User: The target is ComEB deoxycytidylate deaminase.

Target sequence: MSWDSRWMDMAKLIATWSKDRSRTCGAVIVDDRNVLVSIGWNGFPRGIDDDVDARHERPAKYKWTEHAERNAIFNAAANGHPTRGCTMFLPWYPCADCARAIIQSGISAIVCTEPDWNDHIWAADFSVVKEMLEESEVSIRFYI

Starting minibinder: QRKISEEELKQAKENVKKVIKFYDKKKEEGKLSEKEKKEAKKLIKDLFGDNSLLAKLYNDPEFKGEGLADKFLESALELN

Predicted structure:
């Protein structure tokens, strides 16, 4: 099993711990020596009651829920682990908000699932993310 | 930054081996009881619930170099 496959499988496992009722996501951050730095899954922030039904309903959930990518980055920060030069593994394509967080954390590479470039809802957002990552020189490769 | 004791690391490795034992049992017997499934899921979640411990575990030479990481991940994916 390749290291890319191991990290992607870990991200998929981590996603299963999300209590999100529509989409689950996991993220893994690894340094340039294939050393695990951090993980995250989407969900409510630490200590917040995630058994309150109203908080899982749209549109309230968009205020209560934190993304897997941002959780992985902030977990690294909270534990004193630098993310500069690291690679993030995602079984998903990041949204623009998470792409900005990835850039600002100094992460230099993403391994992720290729998005549907023709998605009627998300294609424009994916296009902006692609441009953003290219200009910031964050490399991306797709895992099949 | 939380420092991980040698005792905590030893306990984490023992818990990984428990998860692998559940996986081996499922393969040999075709199933686990609901109690066994719940215990396996709890061990898996507890191991991943502490970023410092998980990072220390995955950087440990014994864990990385003896195929324990591969076996654990295979077991966790199947049992979770």
């Amino acid at each position: 099993m390749s290291w890319d496959s191991r990290w992607m499988d870990m991200a998929k496992l981590i996603a299963t711990w999300s209590k999100d009722r529509s989409r689950t996501c996991g993220a893994v951050i690894v340094d340039d020596r294939n050393v695990l730095v951090s993980i995250g899954w989407n969900g409510f922030p630490r200590g917040i009651d995630d058994d309150v039904d109203a908080r899982h309903e749209r549109p309230a959930k968009y205020k209560w829920t934190e993304h897997a990518e941002r959780n992985a980055i902030f977990n690294a920060a909270a534990n004193g682990h630098p993310t500069r030069g690291c690679t993030m593994f995602l079984p998903w394509y990041p949204c623009a908000d998470c792409a900005r967080a990835i850039i600002q954390s100094g992460i230099s590479a993403i391994v992720c699932t290729e998005p549907d470039w023709n998605d009627h809802i998300w294609a424009a957002d994916f296009s902006v993310v692609k441009e953003m990552l290219e200009e910031s020189e964050v490399s991306i490769r797709f895992y099949i | 930054q939380r420092k991980i004791s040698e005792e905590e690391l030893k306990q984490a490795k023992e818990n990984v081996k428990k998860v692998i034992k559940f996986y081996d049992k499922k393969k040999e017997e075709g199933k686990l009881s609901e109690k066994e499934k719940k215990e396996a899921k709890k061990l898996i979640k507890d191991l991943f619930g502490d970023n410092s411990l998980l990072a220390k575990l995955y950087n440990d030479p014994e864990f990385k170099g003896e195929g324990l990481a591969d076996k654990f991940l295979e077991s966790a994916l199947e049992l979770n």

Reply: All structures and binding effects here are model predictions, and experiments might show something different.

User: What does I44V+F48H+N59V do as a first step?

Reply: It ranks lower, and no reliable complex emerges. In the parent, the binder's Ile44 and Phe48, on helix 2, rest against target Trp17, with Phe48 also touching Met10 and Leu13. Asn59 on helix 3 meets target Val35. A smaller Val44 and polar His48 may cover the nonpolar patch poorly, but the changes aren't separated.

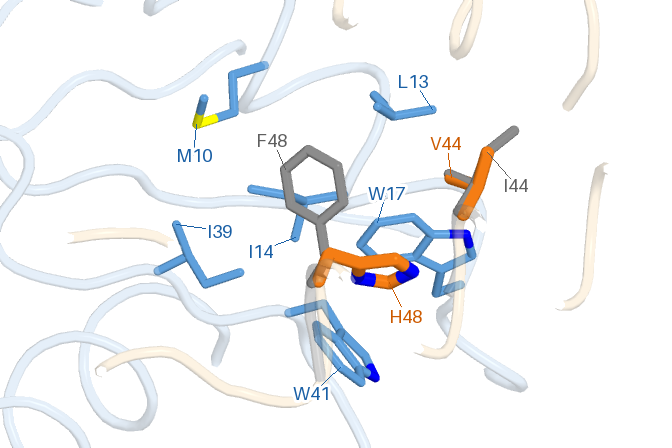
F48H and I44V overlaid on the parent's pose near target Met10, Leu13 and Trp17, with old side chains gray, new ones orange and target residues blue. Each close-up shows one of several predicted models, with close polar atoms joined by dashes; the text counts only contacts that most of the models share.

User: And Q1E+Y58R+L77I?

Reply: Predicted binding is weaker, with no dependable pose. The parent's Gln1 only grazes the target, whereas Tyr58 contacts target Met10, and Leu77 on helix 5 contacts target Asp9 and Leu13. A charge beside methionine could be costly, though that is only an inference.

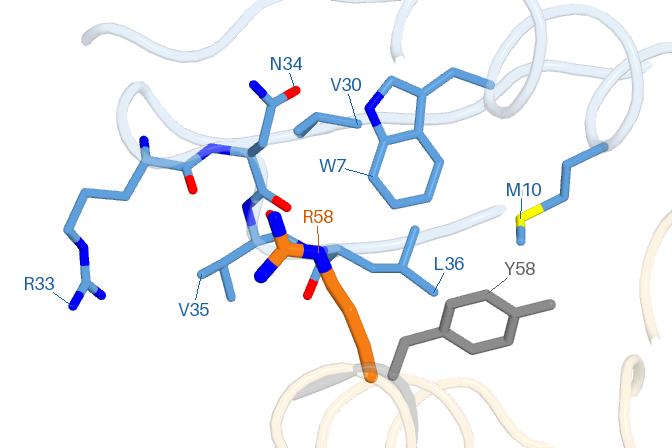
Y58R overlaid on the parent's pose near target Met10 and Leu36.

User: What about L54D+Y58I+K64R?

Reply: This also ranks lower, and its placement is uncertain. Asp54 puts a charge where leucine lay against target Leu36 and Ile39, plausibly a poor match. The binder also gives up the ring beside target Met10 and the helix 4 lysine beside Trp3.

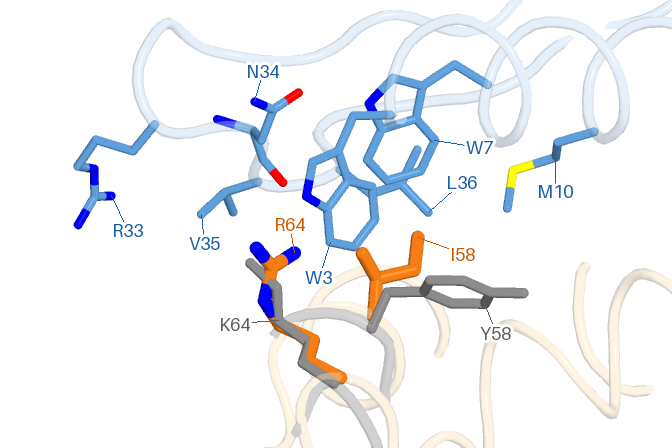
K64R and Y58I overlaid on the parent's pose near target Trp3 and Met10.

User: How does F48Y+D70H+L77M fare?

Reply: It is expected to be a weaker binder, without a settled pose. Tyr48 adds a hydroxyl at a nonpolar contact, His70 removes the acid paired with target Arg6, and Met77 is more flexible than leucine. Any of these might contribute.

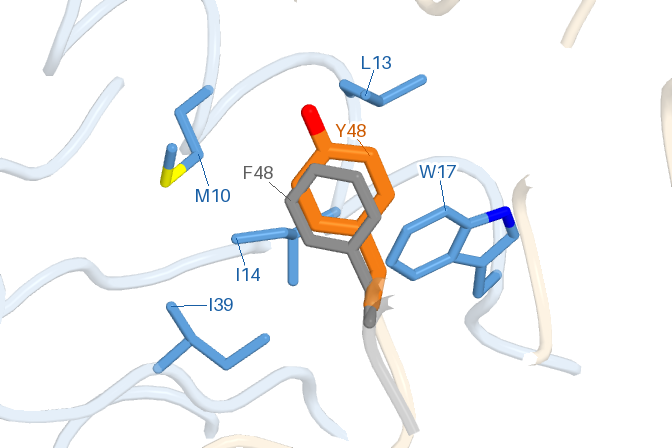
F48Y overlaid on the parent's pose near target Met10, Leu13 and Trp17.

User: Next is K64R+A76N+L77E.

Reply: The combination is predicted to be deleterious, and no trustworthy pose results. Arg64 keeps the positive charge, while the binder's Ala76 and Leu77, both against target Leu13, turn polar. Glu77 might also repel target Asp9.

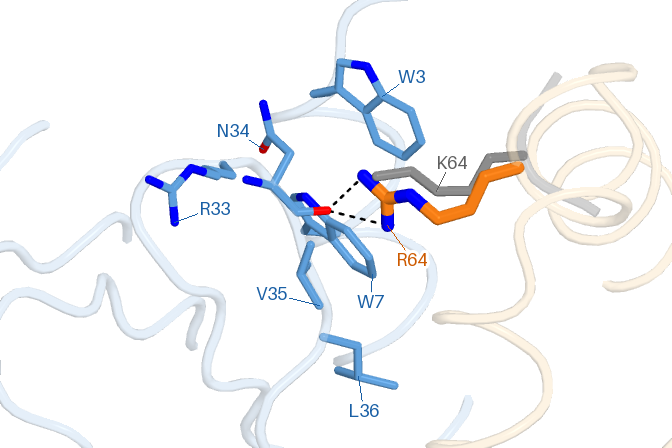
K64R near target Trp3 and Trp7.

User: What happens with K45V+S52Q+K64H?

Reply: It ranks lower. In the parent, Lys45 brushes target Trp17, Ser52 hydrogen-bonds to target Asn79, and Lys64 leans on target Trp3. The variant's pose is too uncertain to show which replacement matters.

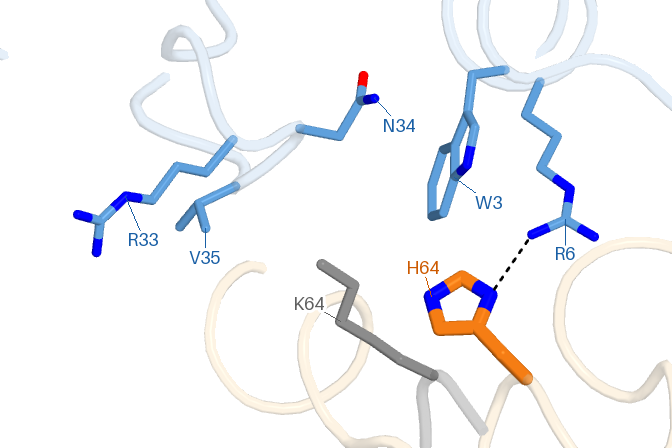
K64H near target Trp3 and Arg6.

User: And N51Q+A55I+Y58F, all on helix 3?

Reply: Predicted binding is much stronger, and this becomes the parent. Gln51 keeps asparagine's hydrogen bond to the backbone of target Ile39, packs against that residue and adds a hydrogen bond to Ser38. Ile55 presses on target Leu36, which alanine hardly reached, and Phe58 touches both Met10 and Leu36.

The binder's Asn59 gains packing and a backbone hydrogen bond with Leu36, although Leu54 loses that residue, and Leu77 reaches target Lys12. Fuller coverage of the target's strand region probably helps, but no single change can take the credit.

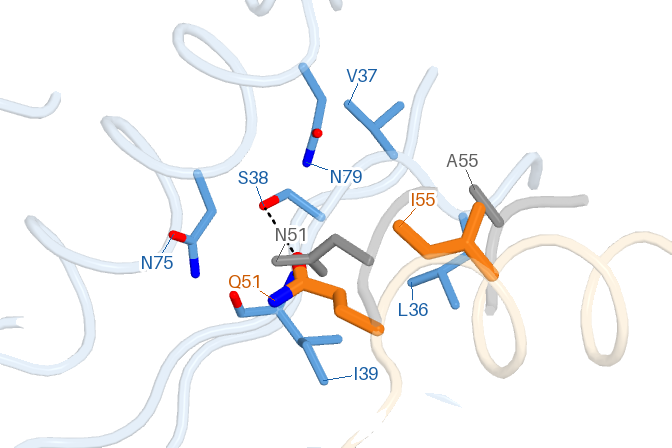
N51Q and A55I near target Leu36, Ser38 and Ile39.

User: What does Q51F do to that parent?

Reply: It is predicted to be neutral, so Gln51 stays. The ring gives up glutamine's hydrogen bonds but lies against target Ser38, Ile39, Asn75, Asn79 and His81. Broader packing seems to compensate.

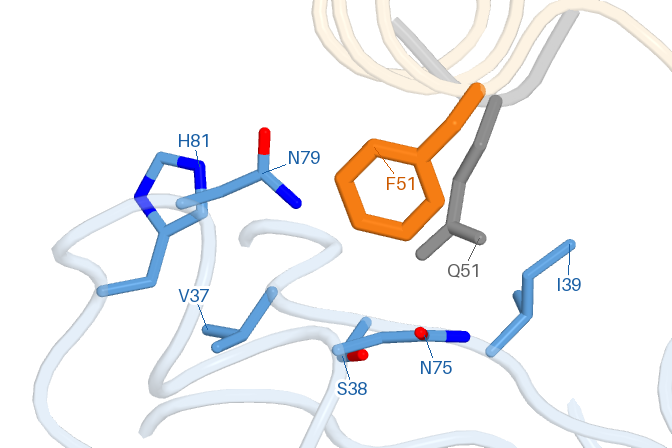
Q51F near target Ser38, Ile39, Asn79 and His81.

User: How about L73I?

Reply: The variant ranks lower. On helix 5, Leu73 touches target Arg6, Asp9 and Met10, while isoleucine keeps only the last two. Branching closer to the backbone may shorten its reach, and it suits a helix less well.

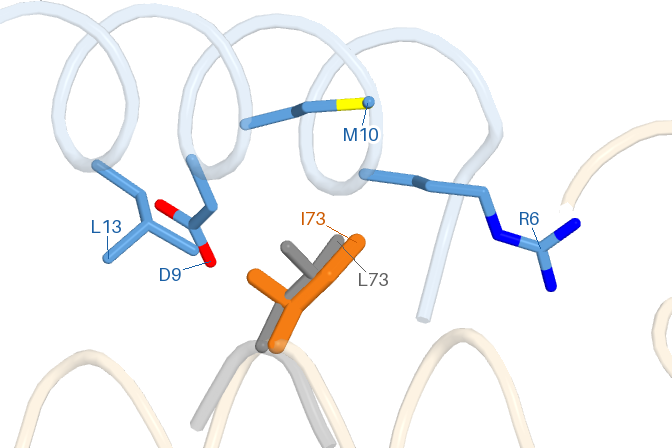
L73I near target Arg6, Asp9 and Met10.

User: And F48W+Q51V+A76L?

Reply: It is expected to be a much weaker binder, with no convincing pose. Trp48 adds bulk against target Leu13, Ile14 and Trp17, and Leu76 adds more at Leu13, so crowding is possible. Val51 offers neither glutamine's hydrogen bonds nor phenylalanine's broad face.

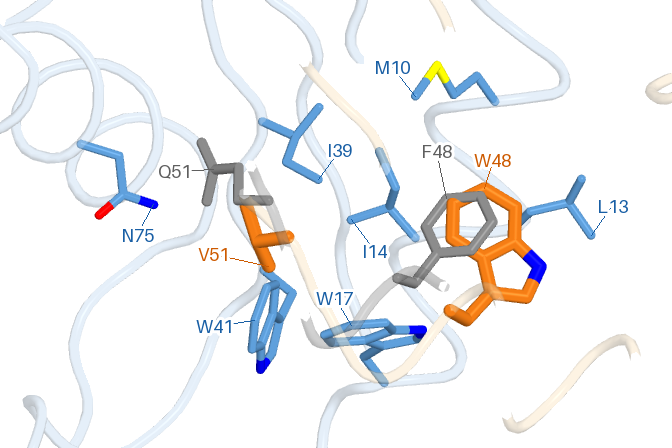
F48W and Q51V near target Leu13, Trp17 and Ile39.

User: What comes of L77K?

Reply: Predicted binding is weaker. Lys77 forms a salt bridge with target Asp9 but loses leucine's packing on Asp9, Lys12 and Leu13. An exposed ion pair apparently doesn't repay that loss.

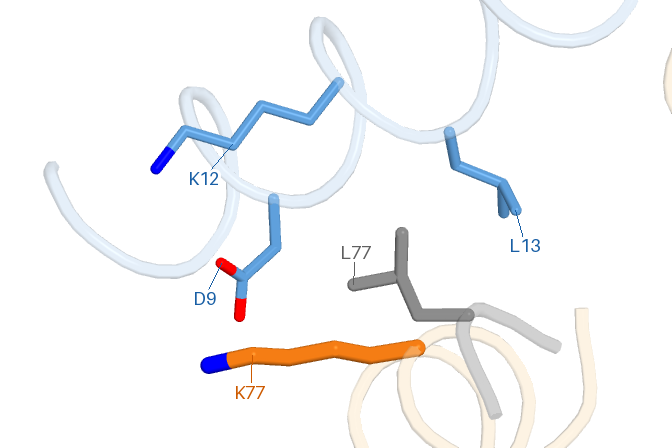
L77K near target Asp9, Lys12 and Leu13.

User: And K64E?

Reply: It ranks much higher and is carried forward as the parent. Lys64 lay against target Trp3, whereas Glu64 forms a salt bridge with target Arg6, which the binder's Asp70 also engages. Reversing the charge probably turns repulsion into attraction. Elsewhere, Leu54 regains target Leu36 and Leu73 leaves Asp9.

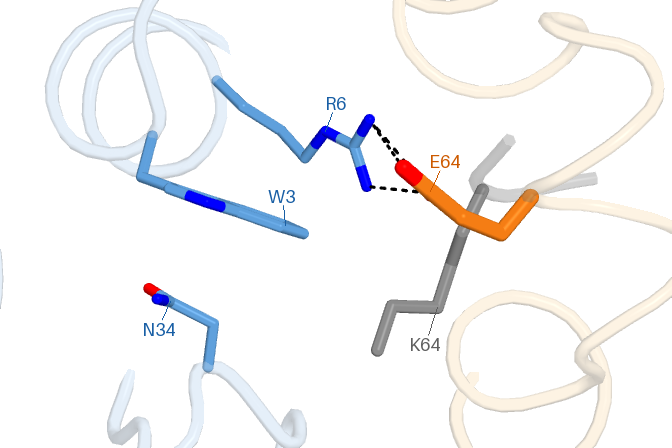
K64E near target Trp3 and Arg6.

User: What does I44F do?

Reply: It is predicted to be deleterious. Ile44 sits against target Leu13 and Trp17, but phenylalanine finds no consistent contact. The binder's Lys45 also loses Trp17, and Phe48 loses Met10 and Ile14, suggesting that the ring unsettles helix 2.

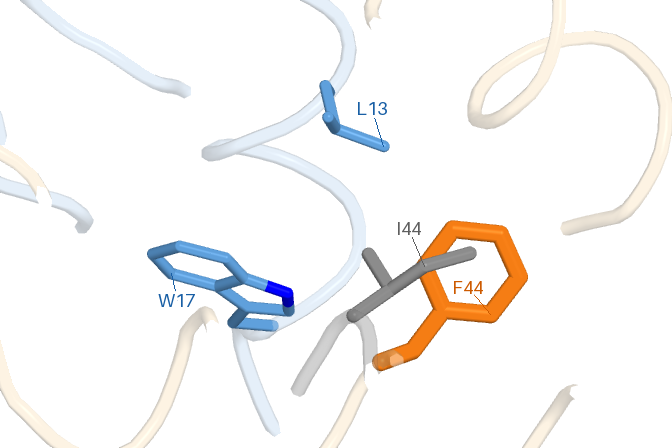
I44F near target Leu13 and Trp17.

User: How does D70S compare?

Reply: It ranks lower. Ser70 still touches target Met1, but the salt bridge to Arg6 becomes a hydrogen bond. As at position 64, negative charge seems to suit this arginine.

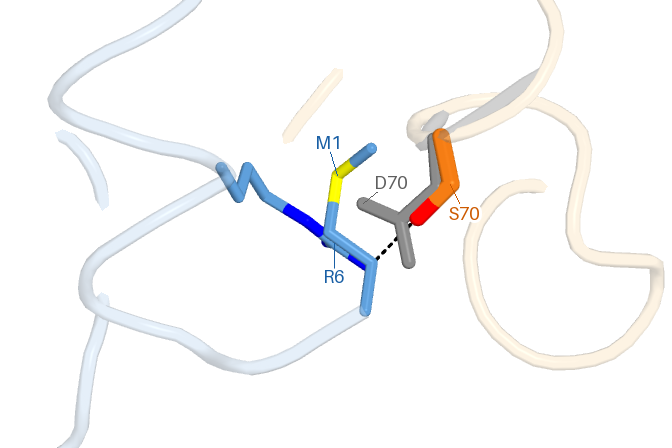
D70S near target Met1 and Arg6.

User: And N80E, at the binder's C-terminus?

Reply: Predicted binding is about the same, and Asn80 stays. Glutamate keeps contact with target Leu13 but drops the packing on Trp17 and the hydrogen bond to Thr16, so those appear dispensable.

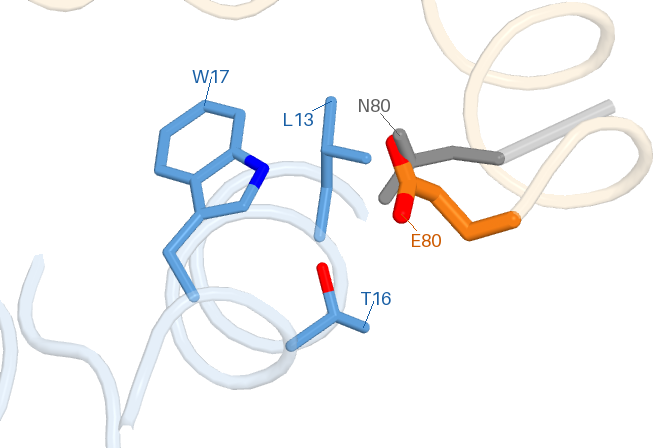
N80E near target Leu13, Thr16 and Trp17.

User: What about N59S+L73F+L77D?

Reply: It ranks far lower. Ser59 scarcely reaches target Val35 and Leu36 and loses the backbone hydrogen bond. Phe73 adds target Leu13 to its contacts, but Asp77 makes no lasting contact, perhaps repelled by target Asp9. The binder's Ile44 also comes away from Leu13 and Trp17, so the losses are widespread.

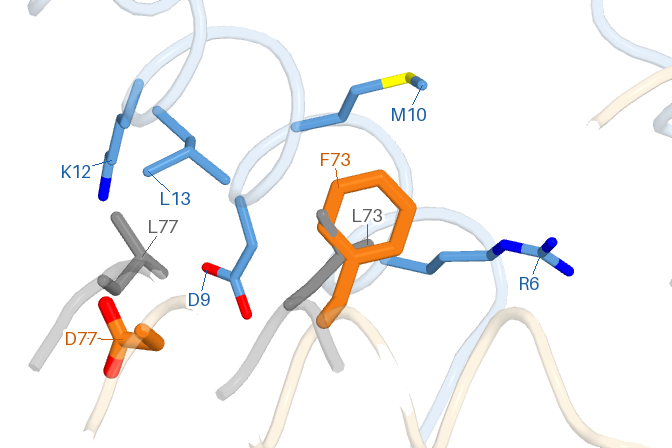
L73F and L77D near target Asp9, Met10 and Leu13.

User: What is the effect of I55F?

Reply: Predicted binding is much weaker. Phe55 leaves target Leu36 for Val37, Ser38, Asn79 and His81. The binder's Gln51 trades its hydrogen bonds to Ser38 and Ile39 for one to Asn75, and Leu54 loses Leu36. The ring seems to displace helix 3, despite touching more residues.

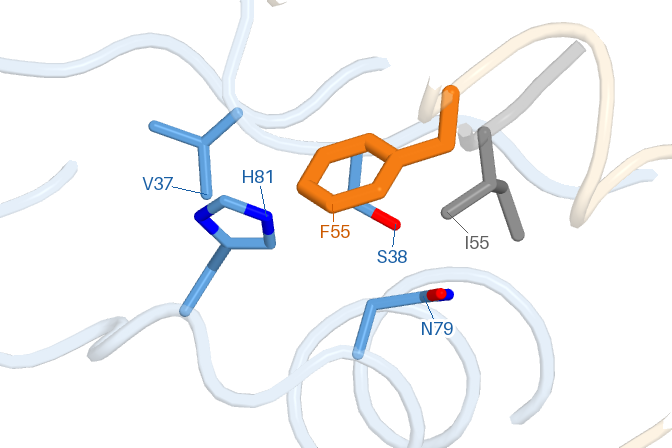
I55F near target Val37, Ser38, Asn79 and His81, with the parent overlaid on the new pose.

User: And K45R+A69V+D70E?

Reply: This is expected to be a weaker binder. Arg45 still contacts target Trp17, Val69 packs against Arg6 where alanine only skimmed it, and Glu70 retains both Met1 and the Arg6 salt bridge. Contacts are kept or gained, so they don't explain the result.

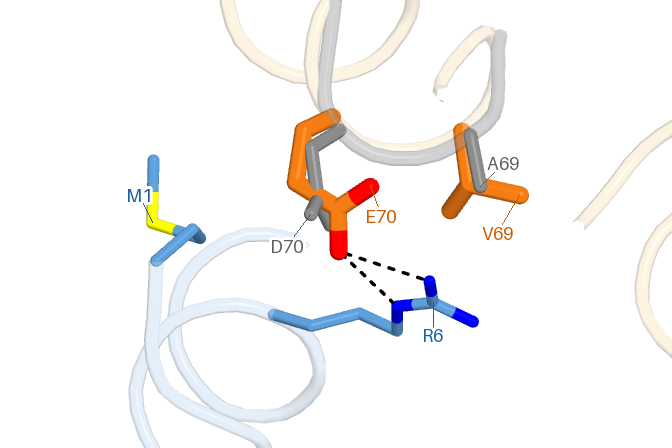
D70E and A69V near target Met1 and Arg6.

User: How does N59S+L73V+N80R fare?

Reply: It is predicted to be strongly deleterious. Ser59 again lets go of target Val35 and Leu36. Val73 trades target Arg6 for Asp9, and Arg80 touches Leu13 and Thr16 but loses Trp17 and the hydrogen bond. Both variants with Ser59 rank far lower, which casts suspicion on it without isolating it.

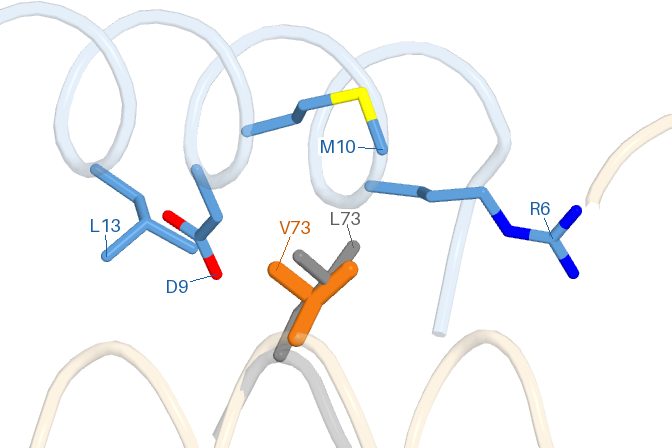
L73V near target Arg6, Asp9 and Met10.

User: Which design is best overall?

Reply: The one carrying N51Q+A55I+Y58F+K64E, which ranks far higher than the start and has a confidently predicted interface.

Its sequence is: QRKISEEELKQAKENVKKVIKFYDKKKEEGKLSEKEKKEAKKLIKDLFGDQSLLIKLFNDPEFEGEGLADKFLESALELN

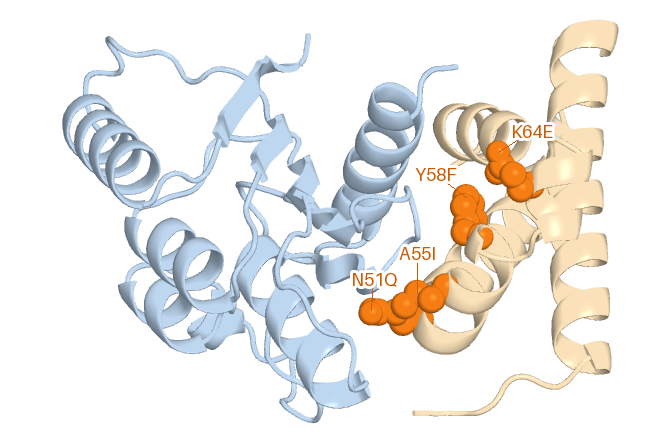
The final complex, with the target pale blue, the binder pale orange and side chains that differ from the start as orange spheres.

User: What does this target want from a binder?

Reply: The predictions favor well-fitted nonpolar side chains along the target helix bearing Met10, Leu13 and Trp17, supplied by the binder's Ile44, Phe48, Leu73, Ala76 and Leu77. At target Val35 through Ile39, they favor nonpolar Leu54, Ile55 and Phe58, flanked by hydrogen bonds from Gln51 and Asn59. Beside target Arg6, they favor acids, Glu64 and Asp70. Evidence for binder positions 48, 54, 58, 59 and 76 comes only from combined changes.

Binder position 51 tolerates phenylalanine and position 80 tolerates glutamate. The predictions argue against phenylalanine at 44 or 55, early branching at 73, charge at 77 and removing the acid at 70. Touching more of the target brings no assured gain, especially when neighboring contacts are displaced.